The target was an Rpn family recombination-promoting nuclease/putative transposase from Blautia.

Target sequence: MGVKDDIITPFFEDPNVFCDFMNGAVFGGKQILRPEHLEQLPRELIMQLPWEAEGRQDQRTYTLVRDTVKQAYFNTMYAVFICENQSEVHYGMPVRMLLYDSVQYGDQLKKKRKDNKKAKNLKSSAEFLSGIHKGELLTPVVSVVFYYGDSPWDGPLSLEEMICLPDDAAELKEYLPRYKVHLVDPKNTDPGKFPGDWRLILETLSCGNHKKDLIQYIKNHERELEGLSAKASRALLTMLGNDMKRK

Starting binder: SPYEGVPELAEKEIENPKLKKAALIYRVLISSDDDDDEEVDEELRDILEEILEEDPEVRELAEEVMEEL

Predicted complex (target, then binder):
Amino acid sequence: MGVKDDIITPFFEDPNVFCDFMNGAVFGGKQILRPEHLEQLPRELIMQLPWEAEGRQDQRTYTLVRDTVKQAYFNTMYAVFICENQSEVHYGMPVRMLLYDSVQYGDQLKKKRKDNKKAKNLKSSAEFLSGIHKGELLTPVVSVVFYYGDSPWDGPLSLEEMICLPDDAAELKEYLPRYKVHLVDPKNTDPGKFPGDWRLILETLSCGNHKKDLIQYIKNHERELEGLSAKASRALLTMLGNDMKRK
Amino acid sequence: SPYEGVPELAEKEIENPKLKKAALIYRVLISSDDDDDEEVDEELRDILEEILEEDPEVRELAEEVMEEL
């Protein structure tokens, strides 16, 4: 795991950093989220199979870890925002993100069932079976992948494009779940939508490993780069030198 | 090379503005990629040396960071 877990993940944990990133990535640069309205949530997600939890003494528990999870209050609502940092392309990313989001929603259901049981407010057989009331709603889970690897992201960005669906089985399409990975890739992202240090980070990373482009960018933005916060400078250096960090 | 500790520089929070720029330039200089070009590398070396030679404070700080590694 190394230095990226020691540097990149803590960088995103700063509420100002996280807020600026999500306003850029999700809200087109509008200042919707505010750092003082963010709350850190646990990174670990624990999945237990219901049958195993009800009496199996050797139950299987799966621990899934997300990089940064924060709950935000905005526009009179709550949502959970999650950033996953990727230094390399992952060809199964749509499946991985769907699984993680599903466990996140599962945790919300678990809490609701626990609260409803304590409150003794379940009445119908459907309410007892599900543990929740008719029409009960969940808090939205918004997951974003930040990719800072050297190569172009050449993996799938939707579950649909991973599923074998030949023309003569097109009827199956309506039965398949839809899931899209929301990727921030500096090489495909408008950095002007990102406030603060993020604009400079994304512009620098958008040059990729092309030294000519990097030197031209550095020459044109000297004073701005000198003005990066110390933590943003550290994060940028780490992202740029991903392969060389292990020397 | 006196700057082979660049990964360790990336692990420190550098507050000096010119040292931040010097670290960035050094990171680019020692990277190995598709666009390796001796002329570009020479320009990067010249910029880096100019920063370190013009500002004794920056050079001293860079040496302290490298020696702590």

Every structure and binding effect here was predicted by computer; none was measured in a laboratory.

## Variant 1: Asp33Gly

After Asp33Gly, the binder showed a predicted gain in affinity over the starting design. Asp33, in the loop between the binder's first two helices, had rested against target Asn209. Glycine only grazed it, but neighbouring binder Asp34 gained hydrogen bonds to target Asn209 and His210, and the binder's Val28 backbone bonded to target Lys211. Glycine's flexibility probably let the loop settle. This became the running best.

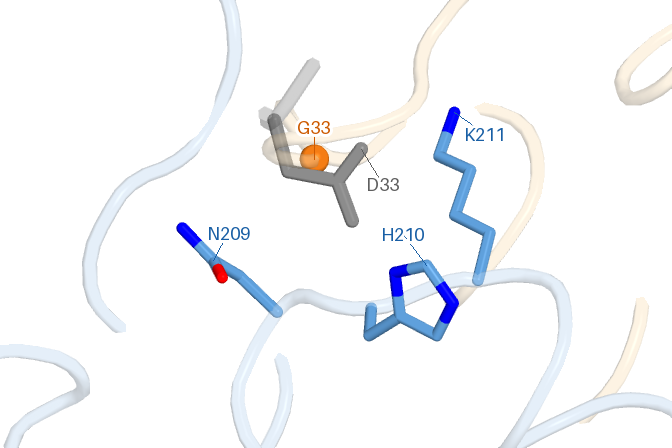
Asp33Gly near target Asn209, His210 and Lys211, with the old side chain gray, the new residue orange and target residues blue. In every panel, a dashed line is a polar contact in that particular model; the text goes by what most predictions agree on, which may be fewer bonds.

## Variant 2: Ser31Glu

Predicted binding deteriorated sharply after Ser31Glu, and the change was dropped. This binder loop residue still bonded through its backbone to target Lys211, but its new carboxylate lay close to target Asp150 and Asp243. Repulsion between like charges was a likely cost.

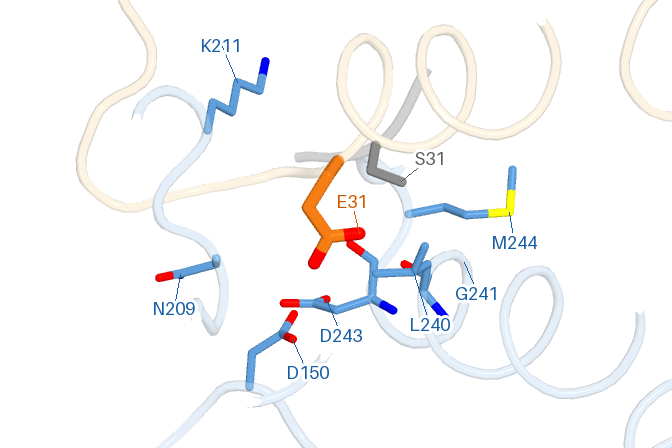
Ser31Glu with target Asp150, Lys211 and Asp243.

## Variant 3: Ile47Tyr

Consider Ile47Tyr, which greatly improved modelled binding. On the binder's second helix, isoleucine had leaned on target Lys219. Tyrosine kept that contact, reached target Ile218 and hydrogen-bonded to target Glu222, while binder Leu24 also gained packing against Ile218. A long ring with a polar tip apparently suited this partly greasy, partly charged surface. The change joined Asp33Gly in the running best.

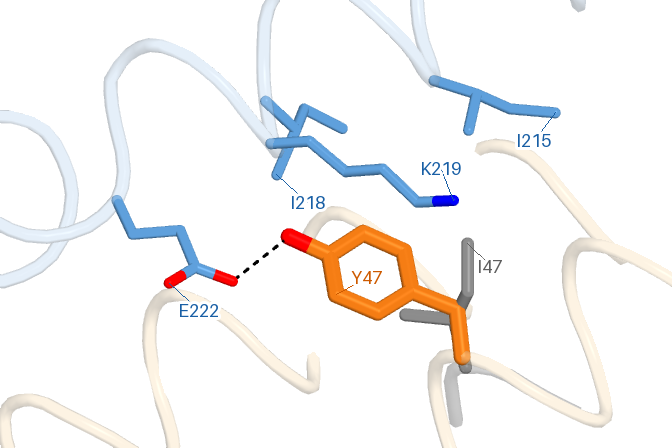
Ile47Tyr with target Ile218, Lys219 and Glu222.

## Variant 4: Glu50Arg

The Glu50Arg change hurt predicted binding and was set aside. Glu50, on the binder's second helix, had no lasting contact with the target, whereas arginine formed a salt bridge with target Glu222. Elsewhere, binder Ala10 lost its backbone bond to target Arg234. The local contacts did not explain the decline.

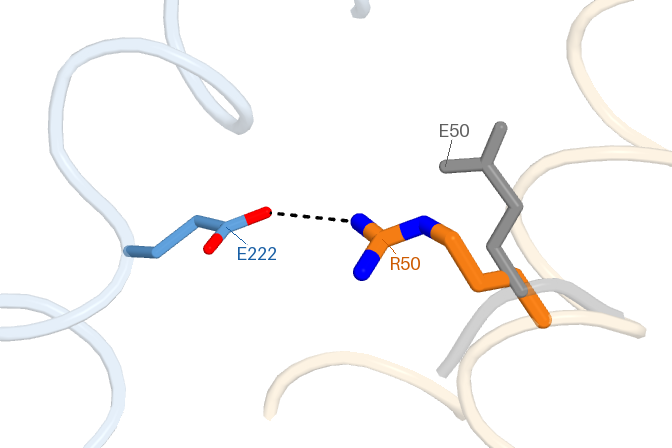
Glu50Arg with target Glu222.

## Variant 5: Arg27Tyr

Arg27Tyr gave rough parity in predicted affinity, so the running best stood. From the binder's first helix, arginine had packed against target Leu237 and Leu240 and bonded to their backbones. Tyrosine instead lay against target Leu240 and Gly241 and bonded to the Met244 backbone, while binder Ala23 lost touch with Leu237. The gains and losses seemed to cancel.

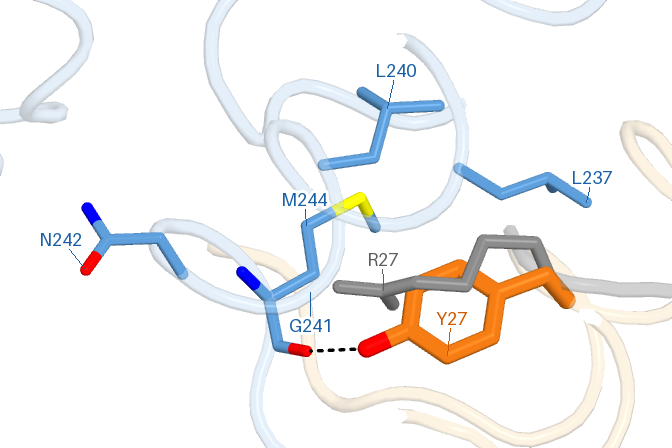
Arg27Tyr with target Leu237, Leu240, Gly241 and Met244.

## Variant 6: Ala10Ile

After Ala10Ile, the binder showed a large loss in computed affinity, and alanine stayed. In the loop before the binder's first helix, Ala10 had bonded through its backbone to target Arg234. Isoleucine lost that bond and merely brushed target Leu237. Its branched bulk may have pushed the loop out of position.

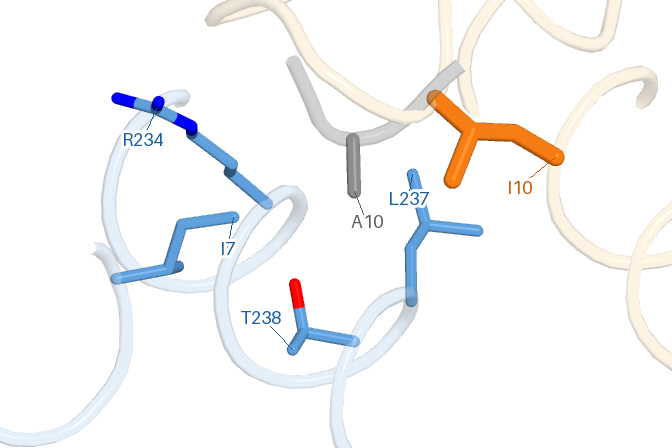
Ala10Ile with target Arg234 and Leu237.

## Variant 7: Lys20Pro

Modelled binding fell steeply after Lys20Pro, which was discarded. Lys20, in the binder's first helix, had bonded to the backbones of target Glu226 and Leu228. Proline touched target Leu225 and Leu228 but could donate no hydrogen bond. The binder shifted on the target, and its Ala10 and Glu11 lost their bonds to target Arg234. Proline's tendency to distort helices probably added to the damage.

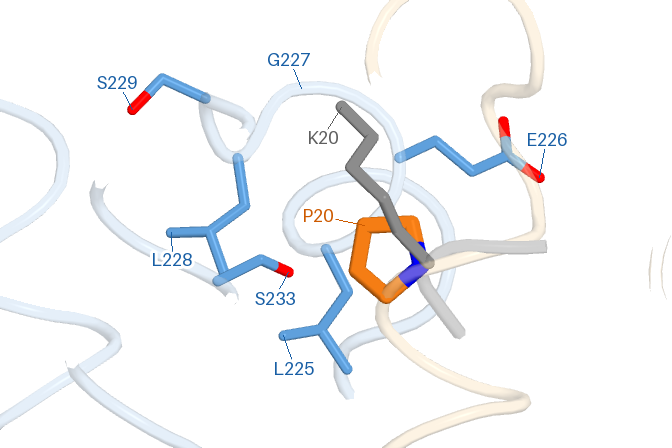
Lys20Pro with target Leu225, Glu226 and Leu228.

## Variant 8: Glu43Val

Now take Glu43Val, which weakened predicted binding and was not kept. Glu43, on the binder's second helix, had done two jobs: forming salt bridges with target Lys212 and Lys219, and resting against Ile215 between them. Valine managed only the packing, so the missing charge pairs were the likely cost.

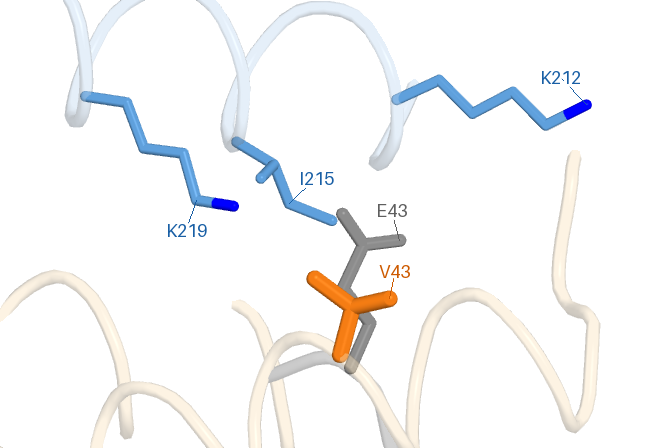
Glu43Val with target Lys212, Ile215 and Lys219.

## Variant 9: Ile14Tyr

The Ile14Tyr change hurt computed binding, and isoleucine remained. This binder loop residue had only skimmed target Ala230, while tyrosine spread over Ala230, Ser233, Arg234 and Leu237. However, binder Glu11 lost its backbone bond to target Arg234, and binder Glu13 left Ala230. Making room for the ring may have cost more than its contacts returned.

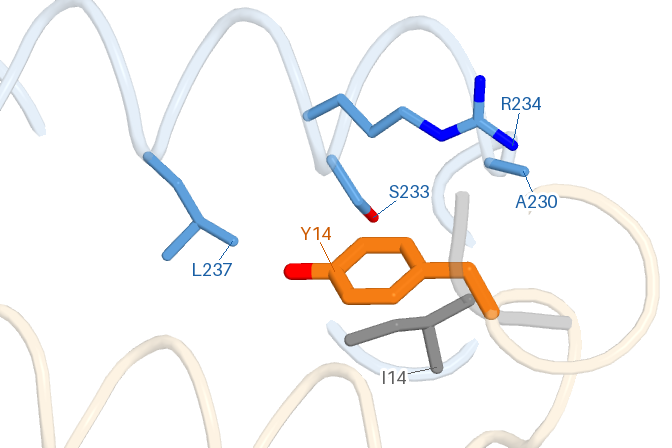
Ile14Tyr with target Ala230, Ser233, Arg234 and Leu237.

## Variant 10: Glu43Gly

Glu43Gly brought a large loss in predicted affinity and was dropped. Without a side chain, this binder position gave up the bridges to target Lys212 and Lys219, along with the Ile215 contact that valine had preserved. Glycine may also have loosened the binder's second helix.

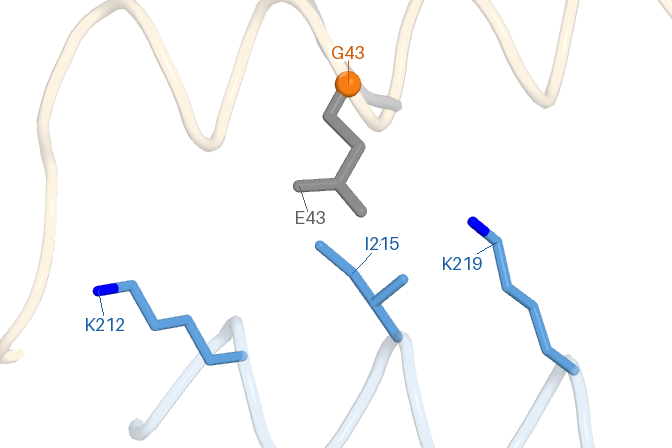
Glu43Gly with target Lys212, Ile215 and Lys219.

## Variant 11: Leu24Thr

After Leu24Thr, predicted affinity fell far below that of the running best, so leucine stayed. From the binder's first helix, Leu24 had nestled among target Ile218, Leu225, Leu236 and Leu237. Threonine reached only Ile218. It was presumably too short and too polar to fill this hydrophobic patch.

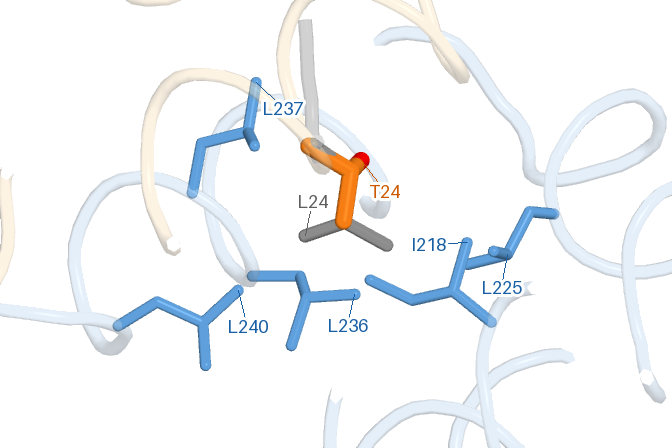
Leu24Thr with target Ile218, Leu225, Leu236 and Leu237.

## Variant 12: Ile30Val

Modelled binding remained comparable after Ile30Val, and the running best was unchanged. At the end of the binder's first helix, the smaller valine lost contact with target Met244 but kept the backbone-to-backbone bond with target Lys245. That suggested isoleucine's extra carbon contributed little.

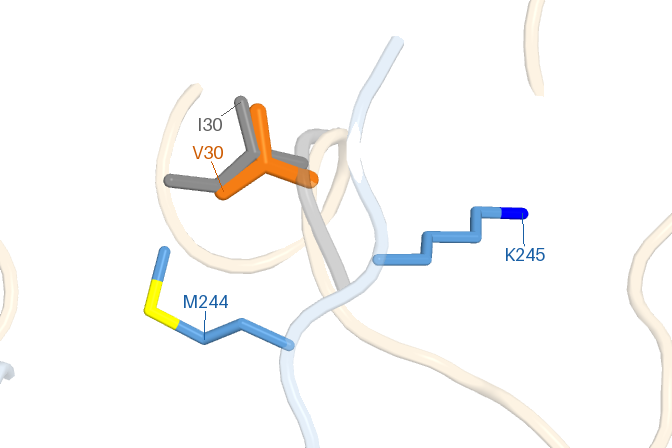
Ile30Val with target Met244 and Lys245.

## Variant 13: Leu44Ile

Consider Leu44Ile, which left predicted binding about where it was and was not adopted. On the binder's second helix, both side chains sat against target Ile215, and isoleucine also touched target Lys211. Other contacts were reshuffled, with binder Arg27 losing its bonds to the target backbone and binder Ser31 gaining one. Either hydrophobic shape appeared acceptable.

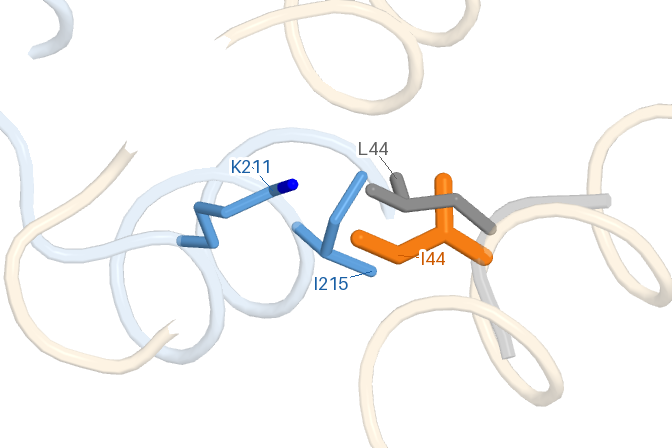
Leu44Ile with target Lys211 and Ile215.

## Variant 14: Ser31Arg

The Ser31Arg change badly hurt predicted binding, so serine was retained. Arginine kept this binder loop position's bond to target Lys211 and added bonds to the backbones of target Gly208 and Leu240. Yet binder Ala10 and Glu11 lost their hold on target Arg234. Since glutamate had also fared poorly here, size may have mattered more than the sign of the charge.

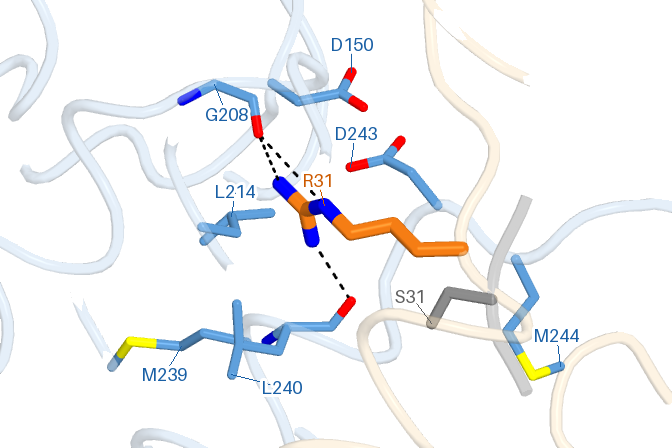
Ser31Arg with target Asp150, Gly208, Leu240 and Asp243.

## Variant 15: Glu43Asp

Glu43Asp produced a large drop in computed affinity and was discarded. Aspartate kept the charge on the binder's second helix and still paired with target Lys219, but, being one carbon shorter, it missed target Lys212 and Ile215. Binder Ala10 and Arg27 also lost contacts. Valine, the only replacement to keep touching Ile215, had suffered least, which suggested that charge could not stand in for packing.

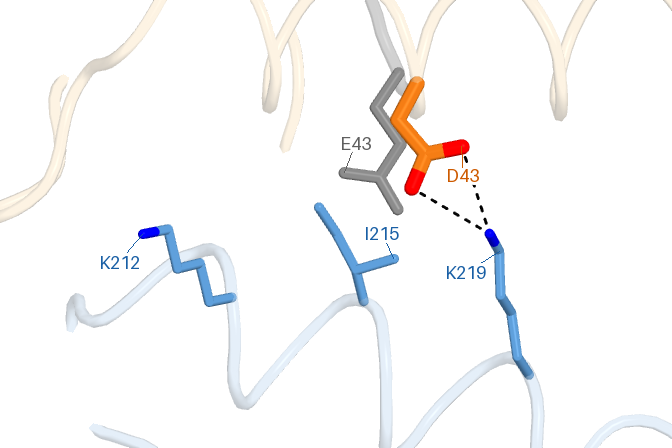
Glu43Asp with target Lys212, Ile215 and Lys219.

## Variant 16: Asp35Gly

After Asp35Gly, the binder lost predicted affinity, and the running best held. Asp35, in the binder's connecting loop, had hydrogen-bonded to target His210 and the backbones of Lys211 and Lys212, where a target helix began. A carboxylate suits the exposed amide groups at such a helix end. Glycine made no lasting contact, so the change probably removed a useful anchor.

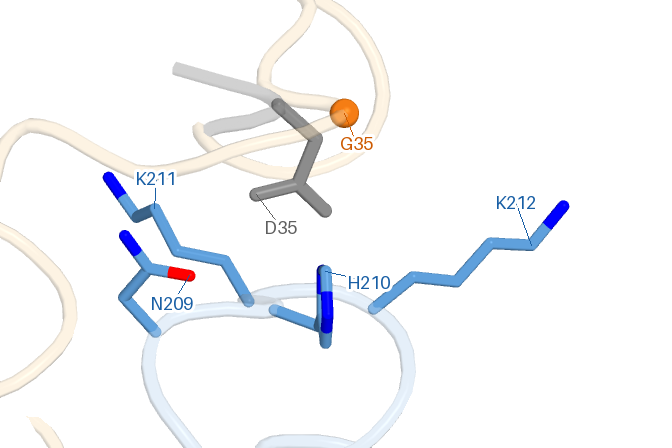
Asp35Gly with target His210, Lys211 and Lys212.

## The resulting binder

The best design overall was Asp33Gly/Ile47Tyr, predicted to bind far better than the start, with a confidently modelled interface.

Final binder: SPYEGVPELAEKEIENPKLKKAALIYRVLISSGDDDDEEVDEELRDYLEEILEEDPEVRELAEEVMEEL

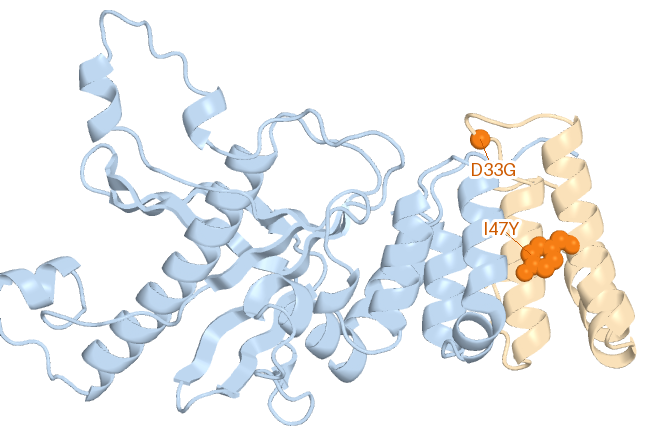
The final complex, with the target pale blue, the binder pale orange and Asp33Gly/Ile47Tyr as orange spheres.

## What this target wants

The predictions favored a hydrophobic centre, with binder Leu24 filling the patch around target Ile218, Leu225, Leu236 and Leu237, and leucine or isoleucine at binder position 44 covering target Ile215. Beside it, they favored side chains that combined packing with a polar contact: binder Tyr47 reaching target Ile218 and Glu222, and binder Glu43 lying over target Ile215 between Lys212 and Lys219.

Around the edges, they favored hydrogen bonds to the target backbone from binder Lys20 and Asp35, along with small residues in the binder's loops: alanine at 10, serine at 31 and glycine at 33. Binder position 27 accepted arginine or tyrosine, and position 30 isoleucine or valine.

The predictions argued against added bulk at binder positions 10, 14 and 31, shorter side chains at 24, 35 and 43, proline at 20 and arginine at 50. Several variants that added a local contact still fared worse while losing a backbone bond to target Arg234, so a new contact was best judged alongside whatever the rest of the interface gave up.